The target is a DinB family protein from Acidobacteriota.

Target sequence: MAADYFVCRLSAEILAAVGDRYSSAMNKTLRRLDSIHSKLVDTITPIEDSLFSRSPADEEWSIAEIVHHLYLVEERVIKELETELAKPPRSISFLRKFIPTSIVASRLLRVKAPKGVNPLNPPARAEIIANYAAVRLRLKELCSTHGGNRLKKVIFKHPFLGQIDGTATISFIGYHELRHYKQIREVIKKLGM

Starting nanobody, numbered sequentially like the target: QVQLQESGGGLVQAGGSLRLSCAASGRASRNANMGWFRQAPGKEREFVAAVIWEFGITYNADSVKGRFTISRDNAKNTVSLQMNSLKPEDTAVYYCAADFGLFFREEDFDYWGQGTQVTVSS

A model of the two together, with the target as the first chain:
Amino acid sequence: MAADYFVCRLSAEILAAVGDRYSSAMNKTLRRLDSIHSKLVDTITPIEDSLFSRSPADEEWSIAEIVHHLYLVEERVIKELETELAKPPRSISFLRKFIPTSIVASRLLRVKAPKGVNPLNPPARAEIIANYAAVRLRLKELCSTHGGNRLKKVIFKHPFLGQIDGTATISFIGYHELRHYKQIREVIKKLGM
Amino acid sequence: QVQLQESGGGLVQAGGSLRLSCAASGRASRNANMGWFRQAPGKEREFVAAVIWEFGITYNADSVKGRFTISRDNAKNTVSLQMNSLKPEDTAVYYCAADFGLFFREEDFDYWGQGTQVTVSS
């Protein structure tokens, strides 16, 4: 089984390479993300094209739109991580803990572009599924290249979350997927599948 | 295409209250994050409050914390802004806005209403 195979691959050679870029916490995070991702893919794979694109109501997303949204969000997170990884490492300072997020977020770049996270024109089912799989591979490659310790030194400033690090952003992808997995199951039920 | 229609603006005396409402309709509108922005004459548009569809999280700009409350009625597909303890500096055109992302900034909103005037007299 995959779990038995994974345990067998945690041989002395793999454990000896643990001084590498991966932390134990990052490995657990990536395994959780893969578990959620696999459940979602297994759930949507048997759904026919016509039902995949069907909205339960005009005001609600179809499964196609939900999965396309997941891809767009993960792609945006990856791009933002790559941008911050090109800068010197940073850490949350004691003084910055007391700066209100509204002050930090004010006067940011004023770009009004309907970019990347609007799911209303998804491509065909096959492309959606391929994009969703490919973006996860990009995330895992980014984590492998930089490692958890380096990702902790990437800092995002969020209007309501304050300062969050790159590893927290990766964990958020998993919670976001889990929420939408539940939404997909609701859509399946509404469509009588 | 999300369509947004504001209502509830008007003239109110300082210290008073007003409730704005924004009705959302159109494709996927129930899955949109929604928020309020305002623009006073001669000033840049500024964020007021938002509700994130993904988790039901709400937040307010510091300038209105404790005075304004955003809420969402899923059954009516509306978002409301309860404005209490109004001040003359709250005078502005208030816009309802919507977007579908999680990592939005004030400038990331894709869909906008036409705005409703709120005037607070001293």

All structures and binding effects described here are computed predictions, not laboratory measurements.

The first step makes G26N in the binder's CDR1 and Y59H in its CDR2. G26 grazes target D58 and E59, while Y59 rests against P159 and F160 in a target loop. In the prediction, the pair appears highly detrimental to binding, and the starting design remains the incumbent. No reliable pose emerges. Histidine may offer that nonpolar loop too little surface, but the two substitutions cannot be judged separately.

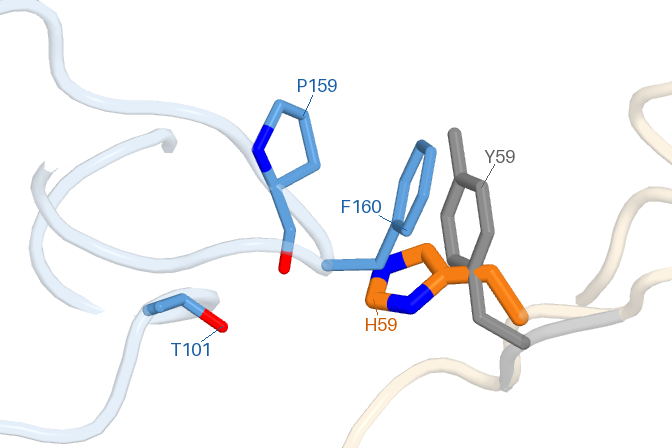
Y59H near target P159 and F160, with the variant laid onto the earlier pose, the old side chain gray, the new one orange and target residues blue. Dashes in these pictures mark polar contacts in a single prediction; the description keeps to bonds found in a majority of the models.

The next step pairs G26Y with R30S, both in CDR1. G26 has only its light contacts, whereas R30 forms a salt bridge with target E60, lies against E59 and E60, and hydrogen-bonds to E59 backbone to backbone. With these substitutions in place, predicted binding falls sharply, and both are dropped. The complex again cannot be modelled with confidence. Losing a positive charge beside an acidic loop is a plausible cause, as is the added bulk at position 26.

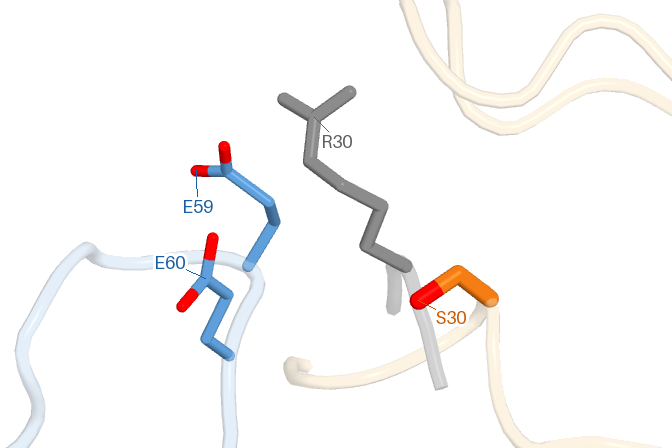
R30S beside target E59 and E60.

Y59L is then tried with F103R in CDR3. The tyrosine covers target P159 and F160, and the phenylalanine contacts target H158. Here's the takeaway for this pair: modelled binding deteriorates, so the incumbent stays. There is no trustworthy pose to inspect, but two aromatic rings are gone, and a charged arginine is probably a poor replacement for a packing residue.

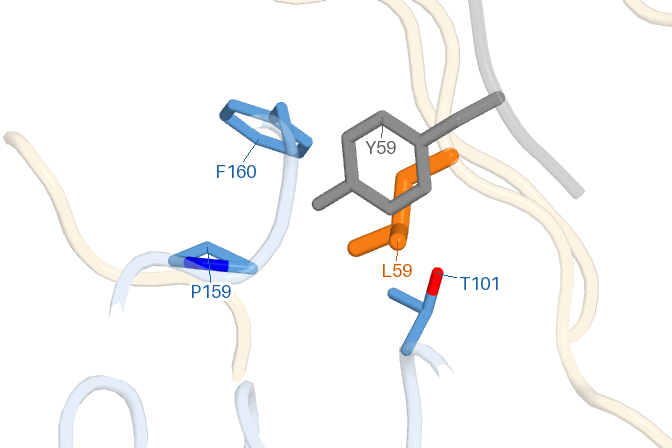
Y59L near target P159 and F160.

Three substitutions come next: G26T, with E54L and I57A in CDR2. G26 skims the acidic loop, and I57 leans on target F160. E54 hydrogen-bonds to target H69, H176 and H180, and through its backbone to R179. Together the mutations spare predicted affinity for the target, which is not enough to replace the incumbent. In a shifted pose, T26 brushes target L120 and A57 has no lasting contact. L54 keeps the backbone bond and settles against target F172, Y175 and H176, so nonpolar packing may make up for the lost histidine bonds.

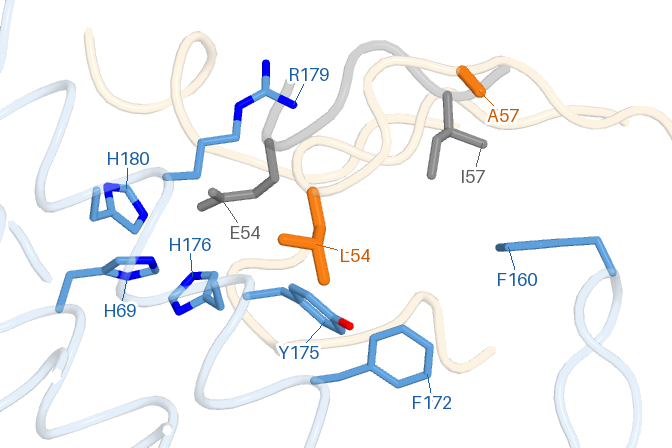
E54L and I57A with target H69, F160, F172, Y175, H176, R179 and H180.

The following step combines E54V and F55Y in CDR2 with G101D in CDR3. E54 holds the three target histidines, F55 lies against target F172 and R179, and G101 just reaches target V117. Should these substitutions be made, recognition of the target is predicted to deteriorate, and they are set aside. V54 contacts target H176, R179 and H180. Y55 leaves F172 for Y175, H176 and R179 and bonds to the H176 backbone, while D101 forms a salt bridge with target R76. These polar contacts may not repay the cost of shedding water, though the contacts alone do not explain the decline.

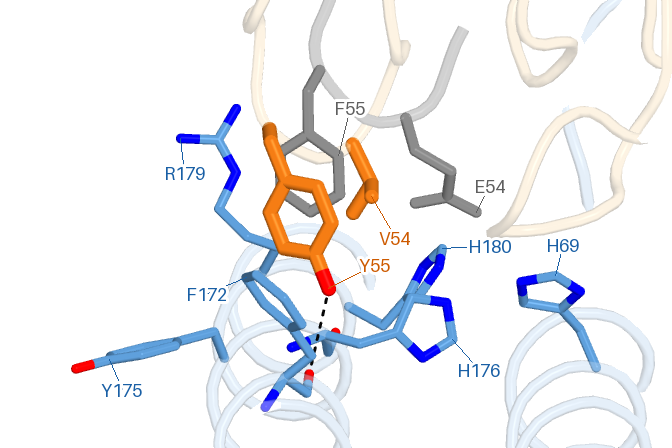
E54V and F55Y with target H69, F172, Y175, H176, R179 and H180.

A28G in CDR1 and L102G in CDR3 are tested together. A28 makes a backbone hydrogen bond with target D58, and L102 sits against V73 and F172 on the target's helices. In the model, the pair appears beneficial to binding, and this design becomes the incumbent. G28 keeps the bond, while G102 only grazes target H158. The backbone of binder F100 gains a hydrogen bond to target H69, and binder W53 loses contact with target W61. Removing side chains does not obviously help, but glycine's flexibility may let one or both loops settle more comfortably.

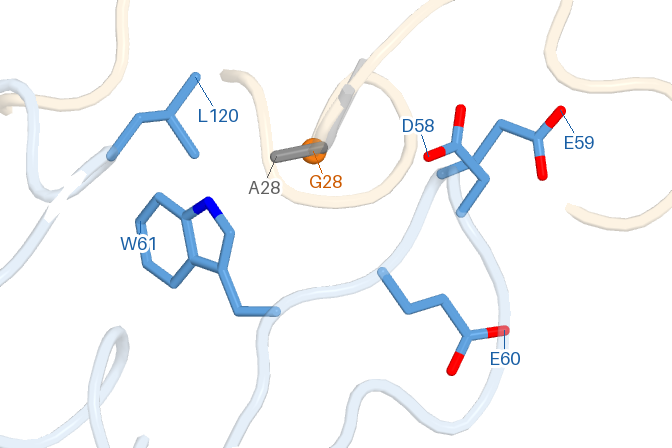
A28G beside target D58, E59, E60, W61 and L120.

On this background, CDR3 receives F100W, G102F and F104M. F100 contacts target W61, N118 and P119 and has its backbone bond to H69. G102 is barely engaged, and F104 rests on target F160. With all three in place, predicted binding rises, and they pass into the new incumbent. The pose shifts, moving the backbone bond of binder G28 from target D58 to E59. W100 lies against target W61, V117 and N118, and M104 stays on F160. F102 packs against target F172 and forms a backbone bond to H158. The larger rings probably bury more nonpolar surface, although the credit belongs to the set.

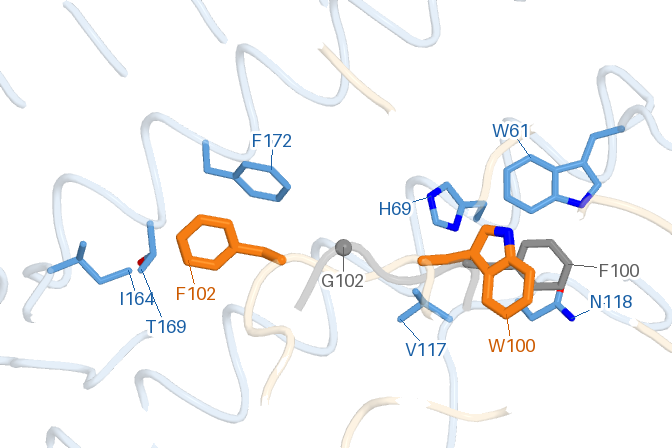
F100W and G102F with target W61, H69, V117, N118, I164, T169 and F172.

The next step touches every CDR, with G28Q, Y59V and D108V. G28 bonds to the backbone of target E59, Y59 now covers target F160 and L161, and D108 forms a salt bridge with target R76. The takeaway for this trio is that modelled binding deteriorates severely, so none is kept. No dependable pose is found. Losing the ring, losing the charge pair or crowding the close backbone approach at position 28 could each contribute.

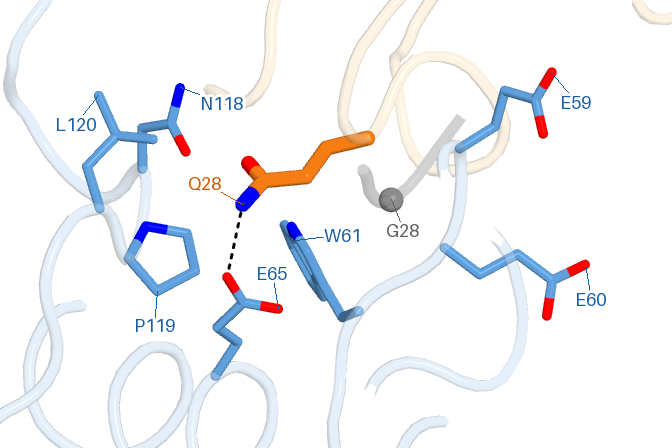
G28Q near target E59, E60, W61, E65, N118, P119 and L120.

R30S returns, now with R105S in CDR3. R30 lies along target E59 and E60. R105 forms a salt bridge with target E80, though it also sits near the like charges of target R76 and R110. The double mutation greatly compromises predicted affinity for the target and is discarded. S30 still contacts and hydrogen-bonds to E59, but S105 finds no stable partner. Binder F103 also loses target V77 and F156, and binder A50 loses F160. The arginines' attraction to acidic patches seems to outweigh any repulsion nearby.

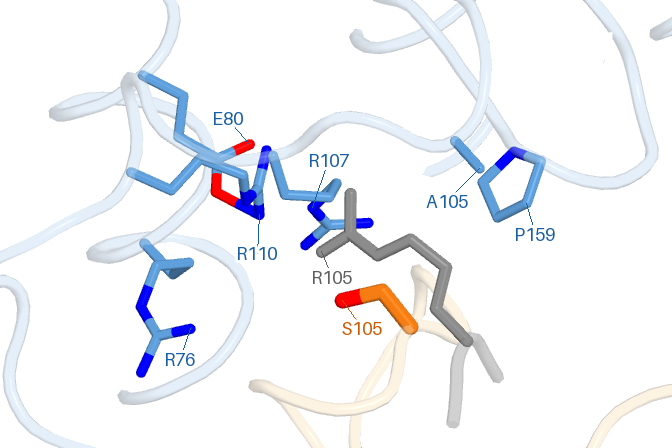
R105S with target R76, E80, R107, R110 and P159.

CDR2 next takes E54A and I57S. In the incumbent, E54 rests against target H176 and R179 without its original histidine bonds, and I57 has no persistent contact. Should both substitutions be made, recognition of the target is expected to improve, and the variant takes over as incumbent. A54 makes a backbone hydrogen bond to R179, S57 remains unengaged, and binder F103 adds contact with target R76. One reading is that the design benefits from shedding a poorly satisfied carboxylate, an idle hydrophobic side chain, or both.

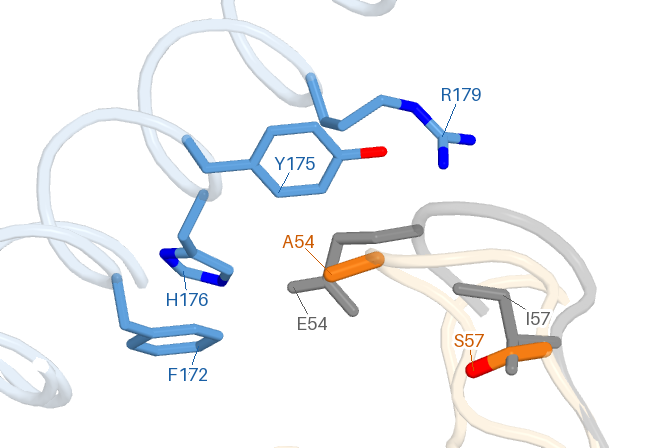
E54A and I57S with target F172, Y175, H176 and R179.

F55Q is then combined with R105K and D110S in CDR3. F55 packs against target F172 and Y175, R105 pairs with target E80, and D110 skims target G116 and V117. These substitutions appear strongly detrimental to predicted binding and are not retained. The pose shifts, Q55 only brushes Y175, and S110 has no regular partner. K105 loses the salt bridge yet stays near the positive charge of target R76. Glutamine probably cannot replace aromatic packing, and lysine seems to keep arginine's drawback without its benefit.

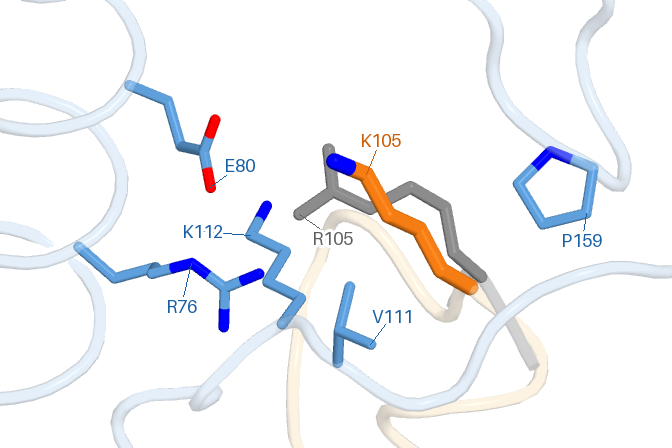
R105K with target R76, E80, V111, K112 and P159.

Another CDR2 step makes I52M and A54L. I52 contacts target F160, and A54 has its backbone bond to target R179. With the pair in place, computed binding stays level, so the incumbent is unchanged. M52 leaves F160 and lightly touches target H158 and L161. L54 keeps the bond and adds packing against target Y175, H176 and R179, while binder F103 loses R76. Gains and losses may cancel, and position 54 again seems to have room for leucine.

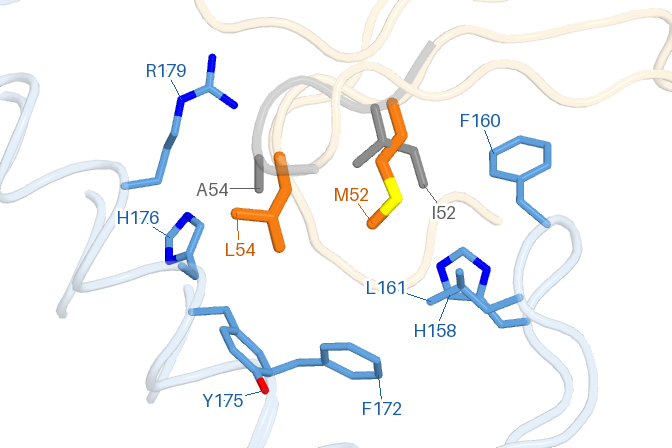
A54L and I52M with target H158, F160, L161, F172, Y175, H176 and R179.

R105K is tried again, this time with D108S. R105 and D108 form salt bridges with target E80 and R76, respectively. Here the takeaway is that predicted binding deteriorates markedly, and neither substitution is carried forward. Both bridges vanish. K105 makes only glancing contacts, including target E80 and E84, and S108 barely reaches target K112. As the pose shifts, binder F102 leaves target H158 and L161 for V73, I173 and H176. The two charge pairs may be what holds CDR3 in position.

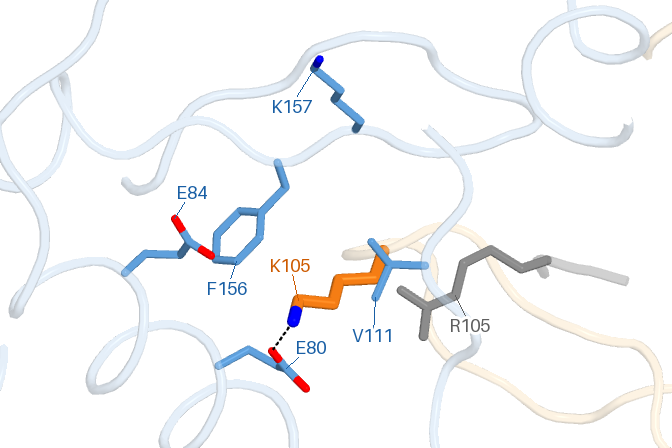
R105K with target E80, E84, V111, F156 and K157, the old binder laid onto the new pose.

The next pair is Y59M and, in CDR3, Y111N. Y59 spans target F160 and L161, whereas Y111 lightly touches target N118 and L120. The two mutations compromise modelled affinity for the target, leaving the incumbent in place. M59 keeps F160 but loses L161, and N111 makes no sustained contact. Histidine, leucine, valine and methionine at position 59 have all featured in poorer designs. This suggests that the loop suits tyrosine's broad ring, although none was tested alone.

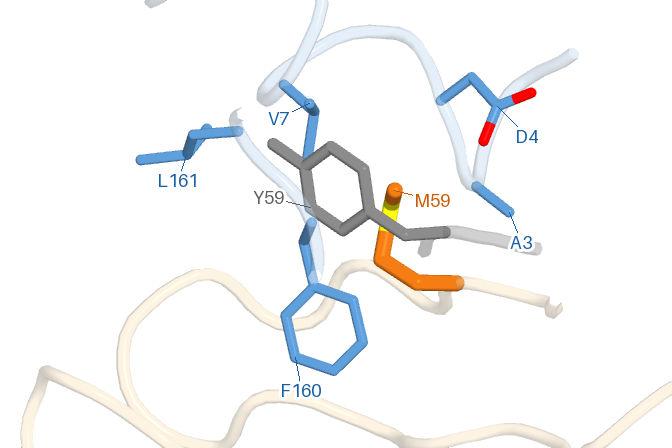
Y59M near target F160 and L161.

R30Y is then paired with M104Y. R30 lies against target E59 and now forms a salt bridge with it, while M104 contacts target H158 and F160. Should these tyrosines be introduced, recognition of the target is predicted to deteriorate, so they are left out. Y30 still touches E59 but cannot pair with its charge. Y104 contacts F160 and L161, and binder F102 moves from target H158, L161 and I164 toward V73 and V77. The lost salt bridge could be responsible, or the tyrosine at 104 may displace its neighbour.

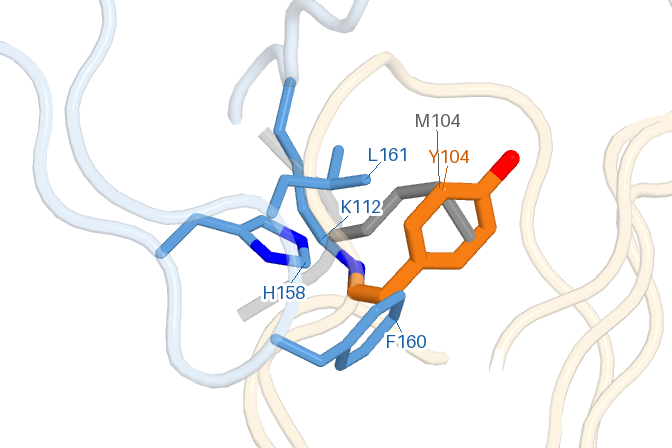
M104Y with target K112, H158, F160 and L161.

F102I and F103V alter two adjacent CDR3 residues. F102 has a backbone bond to target H158 and nestles among H158, L161, I164, T169 and F172. F103 covers target R76, V77, E80, F156 and T169. In the prediction, the pair appears very detrimental to binding, and the incumbent stands. I102 lacks the backbone bond and lies against target V73, V77, F172, I173 and H176, while V103 retains only F156. These smaller, branched side chains probably cannot bridge the target's helices and strands as the rings do.

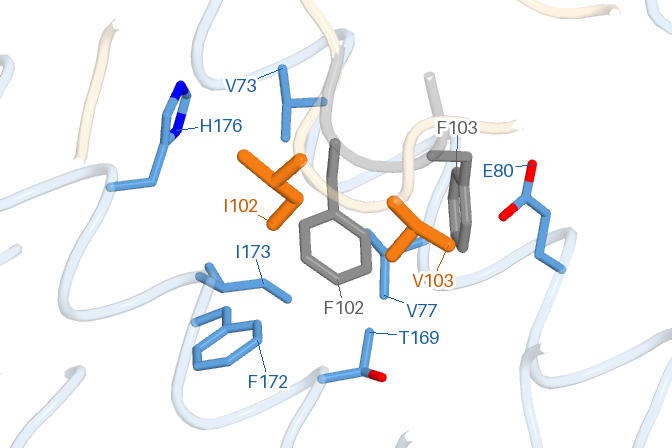
F102I and F103V with target V73, V77, E80, T169, F172, I173 and H176.

The best design overall is the incumbent established by E54A and I57S, which also carries A28G, F100W, L102F (by way of glycine) and F104M. It is predicted to bind far better than the starting nanobody, with a confidently modelled interface.

Final sequence: QVQLQESGGGLVQAGGSLRLSCAASGRGSRNANMGWFRQAPGKEREFVAAVIWAFGSTYNADSVKGRFTISRDNAKNTVSLQMNSLKPEDTAVYYCAADWGFFMREEDFDYWGQGTQVTVSS

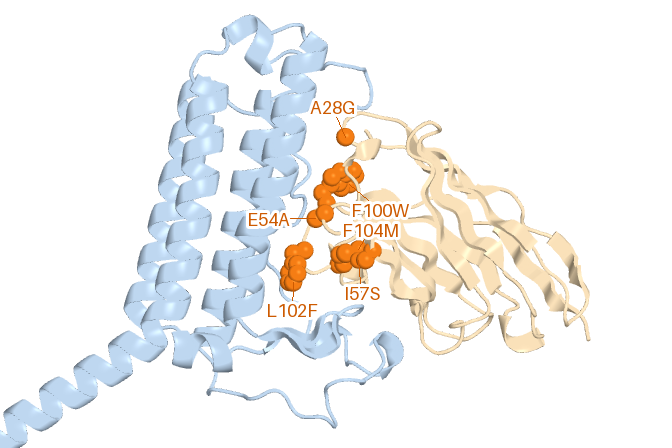
The whole final complex, with the target pale blue, the binder pale orange and side chains that differ from the start as orange spheres.

Because every step changes several residues, the lessons for individual positions are inferences. The predictions favor an aromatic core in CDR3, with binder F102 and F103 filling the surface between the target's helices and strands, and W100 against target W61 and N118. Target F160 suits a nonpolar surround, supplied by binder F47, A50, I52, Y59 and M104, while binder W53 and F55 cover the helix running from target F172 to H180. Position 54 contributes a backbone bond to target R179 and accommodates alanine or leucine, and position 57 can be small.

Around this core, the predictions favor complementary charges: binder R27 and R30 facing target E65 and E59, and binder R105 and D108 facing target E80 and R76. Glycine at 28 suits the close backbone contact with the acidic loop. They disfavor designs that remove those charge pairs, even by putting lysine at 105, that replace the aromatic residues at 55, 59 or 103, or that trade F102 for a branched side chain.